A single arginine stands out among the largely hydrophobic and acidic residues at this site on a PRD domain protein (TIGR03582 family) from Dielma fastidiosa. The binder was an antibody Fv. All structures and binding changes here were computed for each variant, and none was measured.

Target: MKLKYLDTILNNSDVSAEVSEEIVRCMKQVDEKLKQLKIEFSDENAEMVFTNHLVALTKRILSKEFIPDLDDSLMEGVSLQAMQLSEELVKDLFESHGCEVNKSELFLVATHIQLYLENRKDGKNNE

Starting Fv: VH: QVQLVQSGAEVKKPGSSVKVSCKASGGSLRYSIVSWVRQAPGQGLEWMGWILLIFGKANYAQKFQGRVIITADESSNTAYMELNSLKSEDTAVYYCAKIDLEPLFISDLDRGLALDIWGQGTMVTVSS VL: DIVLTQTPLSLPVSLGDQASISCRSSQSILHSNGNSYLHWYLQKPGQSPKLLIYKASNRDSGVPDRFSGSGSGTDFTLKISRVEAEDLGVYFCSQVSGGFSVTFGAGTKLELK

Predicted complex (target, then binder):
């Protein structure tokens, strides 16, 4: 995750200075977990979208206003590994703010992780 | 603003197939679901299926399972609907419409999974 | 499977009348976040449907405030406080499931007496 995108995202957002500071703190903690999990996006556009999404997720956690319930059948579209990594990445973000881990929100995070895992495999071929 | 432009009207014989295109301009369909909806003359709206472009995953209404194929080409920003084994009762206007998932990822405006932008429609006439 | 039942199917009006259209879902569409993902569309003659109301009660951009939506769970209503000529056409309610499947009501034709 590129923390430099964070200033741009937050400057274009309608959030208070207090909320903005909490989002920055949360994103630094998530970035540390990304490094521990060795998750690195090679595509700068994918990394920007992911950073925006994590900010949006953090805002929803702070307001406790989550996305619609998504069907389990959609969640079968991402790998177990992607779902497990997504939970490891954001579980503490939910729990430190008094929220239960929301499965539909995890699925959205997992879509980015699934694409990362697929691109990593494609890039391993002899080149 | 995003616009969806569909391919032109078609006249088909029973037993043949039709493939309708839906091209987006003014924005990417990458984080969108494109749904296909048809309307027979004087009738209501009938959902046929969707495709989620980021994964190329399609899902179909039970009535059309086995006859409809929905695909997309992200590089050309175009979705396609192919309906096979055409019958006279397949005569209808076929619409593409999108659900934008980008607000769920970027969070500025939650439009609640609505079909917010529709194509102009494609008349398909099936006659013997 | 979710069925949306609209009533009435035809609604003759005079200009300036109040109008009310009902949409009933065969089962609750209330999500755990407290929202019902029910939408209203207007299809004018010869045109594609256009989004009017999203999430039961939110007007889309540019929709006049004479349109209001209400309801939650199973029972939903669209009201027009003063019908204008541009409001004539067919109104559809719709819901989108968590699997992104779409259900439409049969439509209500708003037409002049």
């Amino acid at each position: 995750m590129k923390l430099k995108y964070l200033d741009t995202i937050l400057n274009n957002s309608d959030v208070s200075a207090e909320v903005s500071e909490e989002i920055v703190r949360c994103m630094k903690q998530v970035d540390e977990k990304l490094k521990q999990l060795k998750i690195e996006f090679s595509d700068e556009n994918a990394e920007m979208v992911f950073t925006n999404h994590l900010v949006a997720l953090t805002k929803r956690i702070l307001s406790k206003e989550f996305i619609p319930d998504l069907d389990d059948s959609l969640m079968e579209g991402v790998s177990l590994q992607a779902m497990q990594l997504s939970e490891e990445l954001v579980k503490d973000l939910f729990e430190s703010h008094g929220c239960e881990v929301n499965k539909s929100e995890l699925f959205l995070v997992a879509t980015h992780i699934q694409l990362y895992l697929e691109n990593r495999k494609d890039g391993k071929n002899n080149e | 603003q995003v616009q969806l432009v569909q391919s032109g009207a078609e006249v088909k014989k029973p037993g043949s197939s039709v493939k309708v295109s839906c091209k987006a301009s003014g924005g990417s369909l990458r984080y969108s679901i494109v749904s296909w909806v048809r309307q027979a003359p004087g009738q209501g709206l009938e959902w046929m299926g969707w495709i989620l472009l980021i994964f190329g995953k399609a899902n179909y209404a039970q009535k059309f399972q086995g006859r409809v194929i929905i695909t997309a080409d992200e590089s050309s920003n175009t979705a396609y609907m192919e309906l096979n084994s055409l019958k006279s009762e397949d005569t209808a206007v076929y619409y593409c419409a999108k659900i934008d998932l980008e607000p769920l990822f970027i969070s500025d405006l939650d439009r609640g999974l609505a079909l917010d932008i529709w194509g102009q429609g494609t008349m398909v006439t099936v006659s013997s | 499977d979710i069925v949306l039942t609209q009533t009435p199917l035809s609604l003759p009006v005079s200009l300036g009348d109040q109008a009310s259209i009902s949409c009933r879902s065969s089962q609750s569409i209330l999500h755990s976040n407290g929202n019902s993902y029910l939408h209203w569309y207007l299809q004018k003659p010869g045109q594609s449907p256009k989004l009017l109301i999203y999430k039961a009660s939110n007007r889309d951009s540019g929709v006049p405030d004479r349109f209001s939506g209400s309801g939650s769970g199973t029972d939903f209503t669209l009201k027009i406080s003063r019908v204008e000529a541009e409001d004539l056409g067919v109104y559809f309610c719709s819901q989108v499931s968590g699997g992104f499947s779409v259900t439409f009501g049969a439509g209500t034709k708003l037409e002049l007496k």

Numbering runs sequentially along each chain; binder residues carry VH or VL, and the rest are the target's. Initially, the backbone of VH Leu104 hydrogen-bonded to that arginine, Arg60, while VH Phe105 lay against His53 and Leu108. CDR-H2 covered Leu74, Val78, Thr111 and Leu115, and VL held the loop around Asp69 and Asp71.

The first candidate, VL G98D+G99D+F100P, was likely a far poorer binder than the starting design. Both glycines had hydrogen-bonded to Asp71 through their backbones, and VL Phe100 had covered Leu70 and Leu74. The variant could not be placed reliably. Adding carboxylates beside an acidic loop while removing an aromatic ring was plausibly costly, though the mutations were not separated.

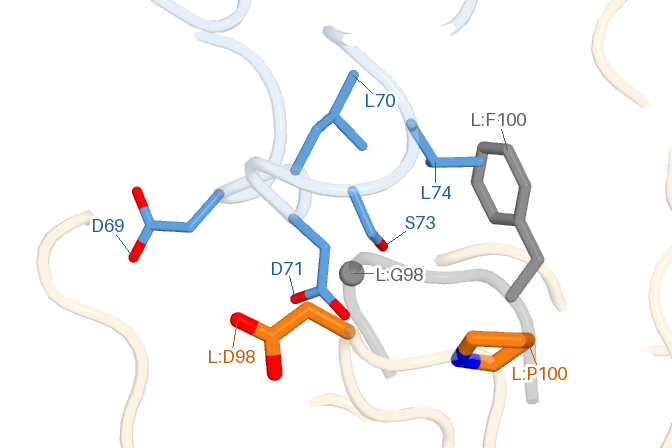
VL G98D and F100P, overlaid on the earlier pose near Asp69, Leu70, Asp71 and Leu74, with old side chains gray, new ones orange and target residues blue. Only one of the repeated predictions is pictured each time, with dashes for its possible hydrogen bonds; the text counts only contacts that most of the models share.

With VH E102M+F105M+I106T, binding was predicted to improve over the start. VH Met102 reached Val49, where glutamate had found no stable partner. VH Met105 lost the backbone hydrogen bond to His53 but kept the side-chain contacts and added Thr111, and VH Thr106 settled against Asn52, which isoleucine had only grazed. Closer packing along the helices may have outweighed the loss of contacts to Phe66 and Pro68 elsewhere. This became the current lead.

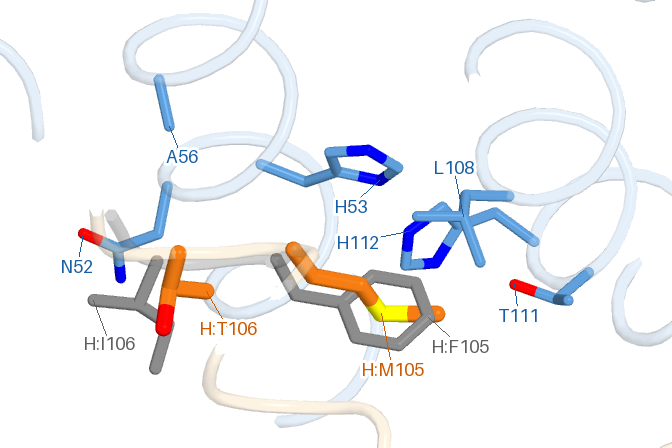
VH F105M and I106T among Asn52, His53, Leu108 and Thr111.

Computed against that lead, VH Y31W+K57R with VL G98E came out negative for binding. VH Trp31 kept His112 but exchanged Val49 for Thr111 and Leu115, and VH Arg57 formed a salt bridge with Glu76. VL Glu98 preserved the backbone bond to Asp71 while bringing its charge close to Asp69. Repulsion there, or the bulkier ring, could have offset the salt bridge. The lead stood.

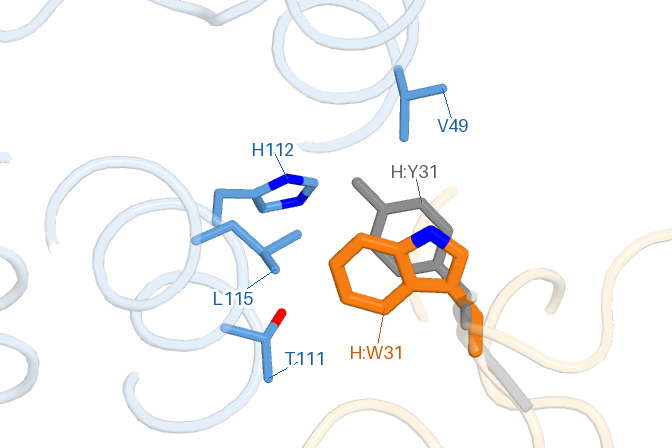
VH Y31W with Val49, Thr111, His112 and Leu115.

VL S101Q was likely on par with the current lead. Neither serine nor glutamine made lasting contact with the target, and the mutation was left behind.

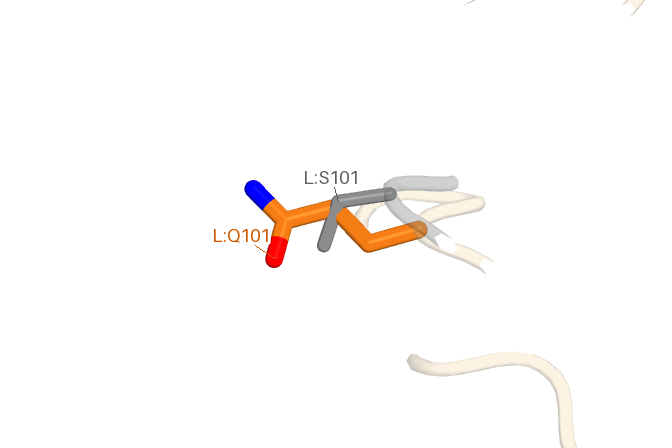
VL S101Q, with no target residue close enough to draw.

With VH L52Q, predicted binding persisted about unchanged. Leucine had only brushed Phe107; glutamine brushed Phe107 and Thr111, while VH Ile54 gained Gln114. So light a contact apparently tolerated a polar side chain. Leucine stayed.

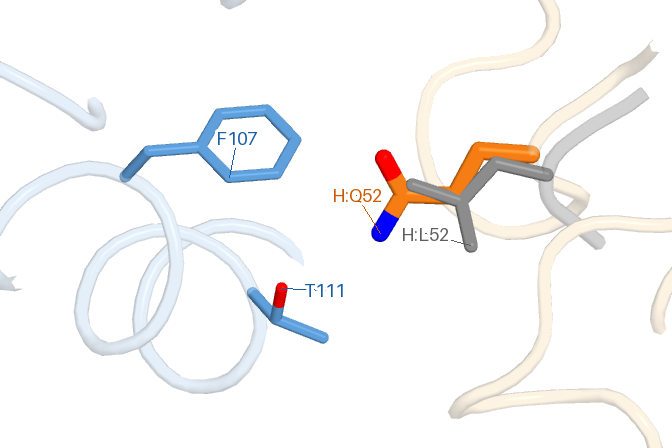
VH L52Q beside Phe107 and Thr111.

The computed outcome of VH M102E+M105F with VL G99S was flat. Restoring the original VH residues gave up their positions' contacts with Val49 and Thr111, and VL Ser99 touched Asp71 without glycine's hydrogen bond. Meanwhile, contacts to Phe66, Pro68 and Asp69 returned elsewhere. The methionines therefore seemed dispensable in this combination, which retained VH Thr106, although the VL mutation clouded the comparison. The lead was kept.

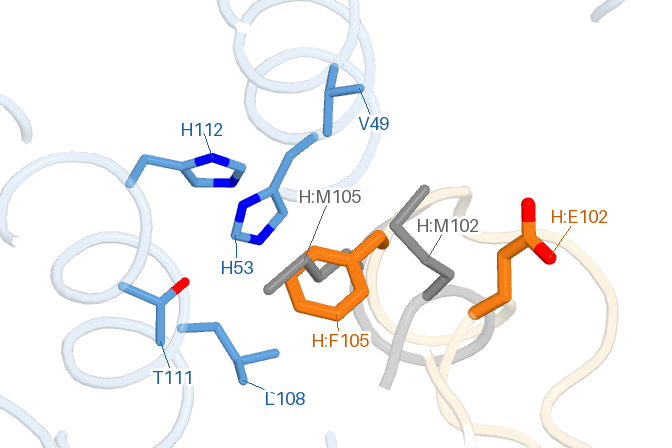
VH M105F and M102E near Val49, His53, Leu108 and Thr111.

VH K57H was expected to bind about as well as the current lead. Histidine lost lysine's hydrogen bond to the Glu76 backbone but lay against Glu76 and Gly77, suggesting that the bond mattered little. It was not adopted.

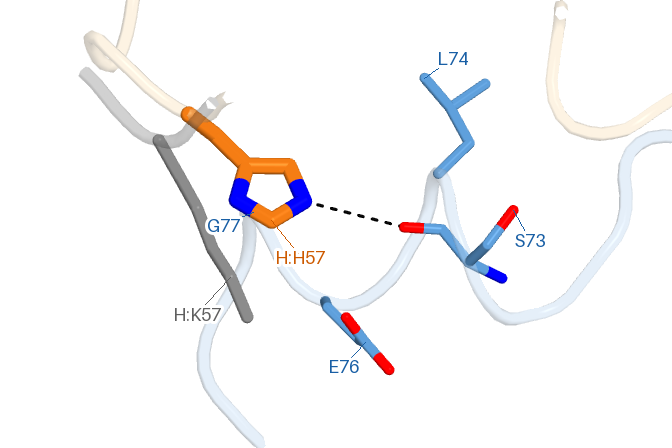
VH K57H beside Glu76 and Gly77.

With VL L30V+G98S, modelled binding improved on the lead. VL position 30 stayed clear of the target with either residue. VL Ser98 kept the backbone bond to Asp71 and added contact with Leu70, while VL Ser32 engaged Asp69 and VH Tyr31 gained Thr111. A small neutral side chain may fill this space without the repulsion expected of aspartate or glutamate, but the serine was never tested alone. Both mutations were carried forward.

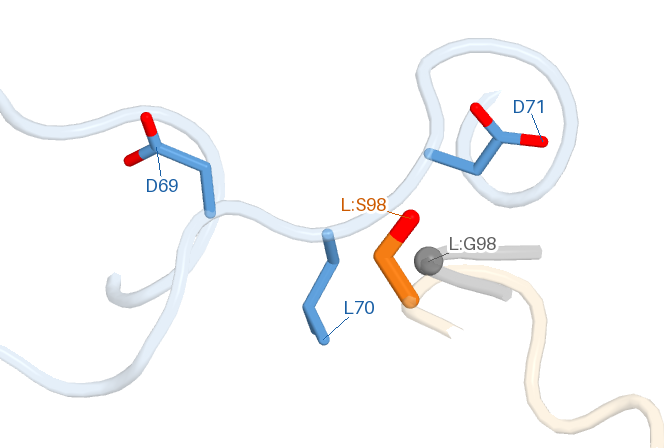
VL G98S next to Asp69, Leu70 and Asp71.

Computed against this new lead, VL S101Q was negative for binding. The residue again had no persistent partner. Elsewhere, VL Ser32 gained a hydrogen bond to Asp69, but VH Tyr31, VH Phe55 and VH Leu104 lost Thr111, Ala110 and Leu108, respectively. Since the same mutation had been neutral earlier, any effect was probably indirect and dependent on the background. Serine remained.

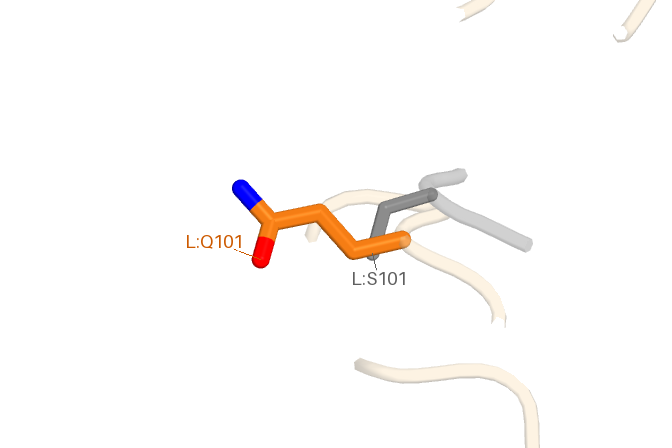
VL S101Q in the updated background, with no target residue within drawing range.

VH Y31M+M105L was likely a far poorer binder than the current lead. VH Tyr31 had touched Val49, Thr111 and His112, hydrogen-bonding to the last; methionine retained only Thr111. VH Leu105 kept His53 and Leu108 but lost Thr111, and its backbone bond switched from Arg60 to His53. The salt bridge between VH Arg30 and Asp43 also disappeared. Losing tyrosine's ring and hydroxyl was a plausible cause, though the branched leucine could have contributed. Neither was kept.

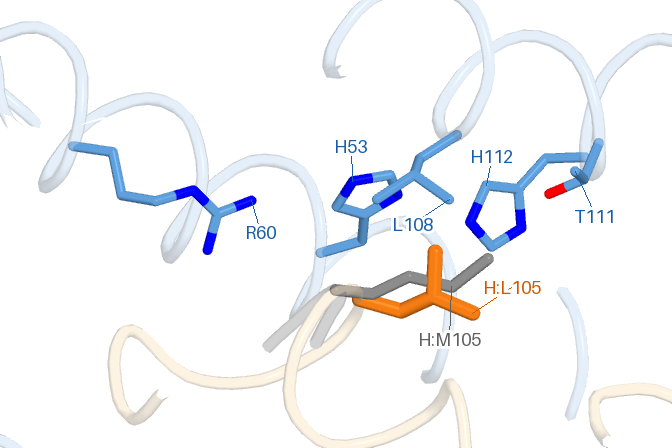
VH M105L among His53, Arg60, Leu108 and Thr111.

With VH L53P, binding was predicted to improve. Neither residue held the target, and the only contact change was VH Tyr31 losing Thr111, so the contacts did not explain the gain. Proline restricts the backbone and might have steadied CDR-H2 just ahead of VH Ile54 and VH Phe55. This candidate became the current lead.

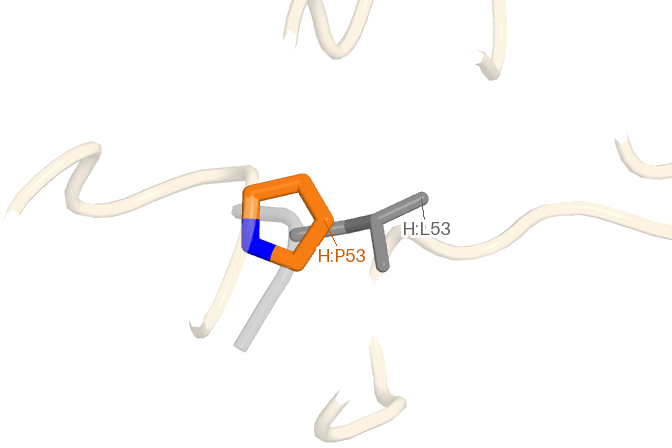
VH L53P, with no target residue near enough to show.

For VH R30V with VL N33K, the computed outcome was level with the lead. VH Val30 kept Leu115 but forfeited the Asp43 salt bridge. VL Lys33 kept Pro68, added Ile67 and hydrogen-bonded to the Phe66 backbone. The changes may have cancelled, or each may have mattered little. Both were set aside.

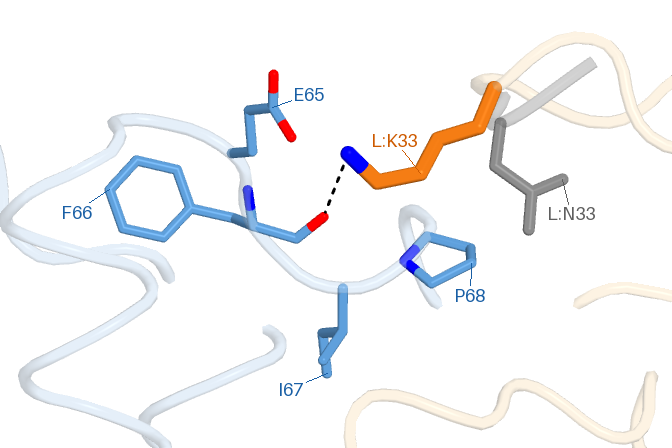
VL N33K alongside Phe66, Ile67 and Pro68.

VH A58T was likely a poorer binder than the current lead. Neither side chain engaged the target, but neighbouring VH Lys57 shifted from Gly77 toward Ser73, Leu74 and Glu76. The Asp43 salt bridge was lost, as was the contact between VL Phe100 and Phe107. The branched threonine may have disturbed the seating of CDR-H2, and alanine was retained.

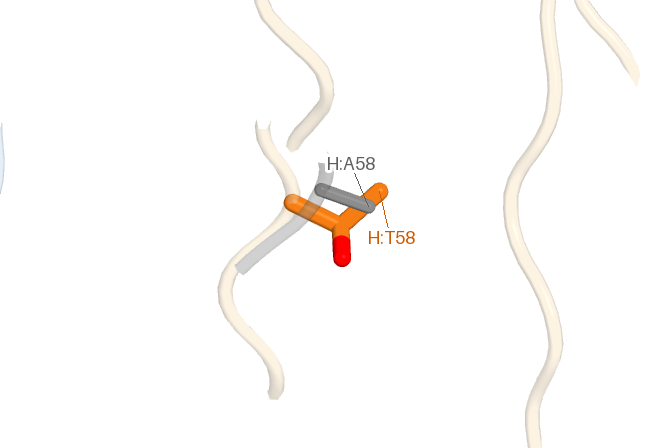
VH A58T, with no target residue close enough to include.

With VH S107G, predicted binding held steady. Both residues merely skimmed Ala56 and Arg60, so the hydroxyl appeared to contribute little. The lead was unchanged.

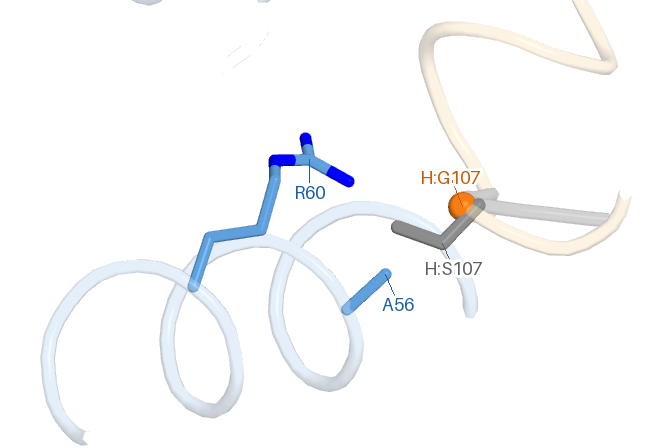
VH S107G near Ala56 and Arg60.

Computed against the current lead, VH K57F was flat for binding. Phenylalanine spread over Leu74, Gly77 and Val78, where lysine had touched only Gly77, but VH Phe55 lost Phe107. The ring seemed to redistribute packing without a net benefit, and lysine stayed.

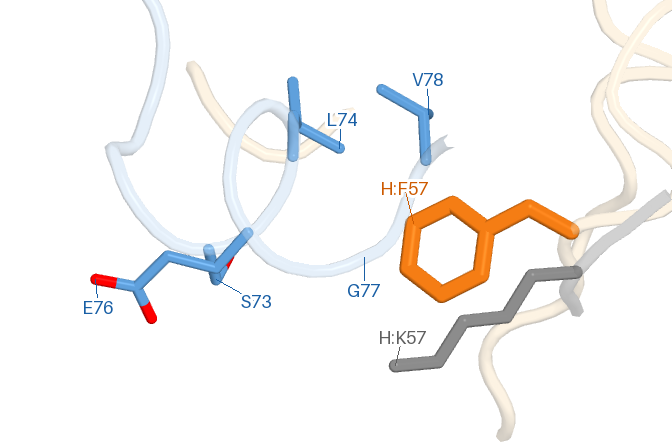
VH K57F with Leu74, Gly77 and Val78.

The best design overall thus carried VH L53P+E102M+F105M+I106T and VL L30V+G98S. Its interface was modelled confidently and it was predicted to bind far better than the start.

Final Fv: VH: QVQLVQSGAEVKKPGSSVKVSCKASGGSLRYSIVSWVRQAPGQGLEWMGWILPIFGKANYAQKFQGRVIITADESSNTAYMELNSLKSEDTAVYYCAKIDLMPLMTSDLDRGLALDIWGQGTMVTVSS VL: DIVLTQTPLSLPVSLGDQASISCRSSQSIVHSNGNSYLHWYLQKPGQSPKLLIYKASNRDSGVPDRFSGSGSGTDFTLKISRVEAEDLGVYFCSQVSSGFSVTFGAGTKLELK

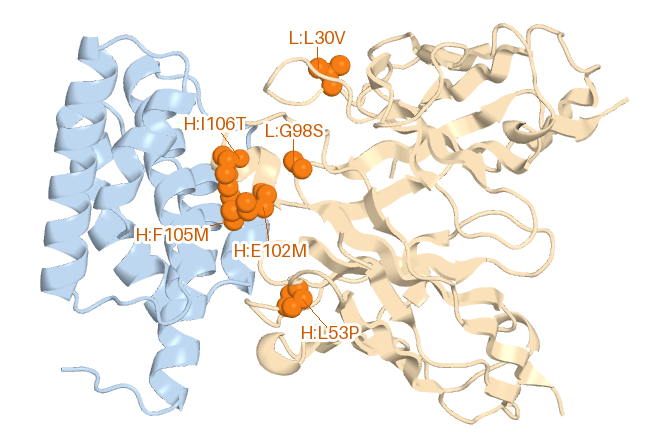
The final complex, with the target pale blue, the binder pale orange and side chains differing from the start as orange spheres.

The predictions favor broad, mostly hydrophobic coverage of the target's helices. VH Ile54 and VH Phe55 together covered Val78, Phe107, Thr111 and Leu115, while VH Leu104 and VH Met105 met Leu108 and bound Arg60 through their backbones. Methionine or phenylalanine suited VH position 105, against His53. The best design also placed methionine at VH 102 against Val49 and threonine at VH 106 against Asn52, though neither was tested alone. Tyrosine appeared preferable at VH 31, facing Val49 and His112, since both candidates replacing it, each with other mutations, fared worse.

At the acidic loop, the predictions favor small neutral residues at VL 98 and 99, a backbone hydrogen bond to Asp71, and a ring at VL 100 over Leu70 and Leu74. Carboxylates near Asp69 and Asp71 are best avoided. VH 52, 57 and 107 tolerated the single mutations tried, whereas positions away from the target still mattered: the models preferred proline at VH 53, alanine over threonine at VH 58 and, in the later background, serine over glutamine at VL 101.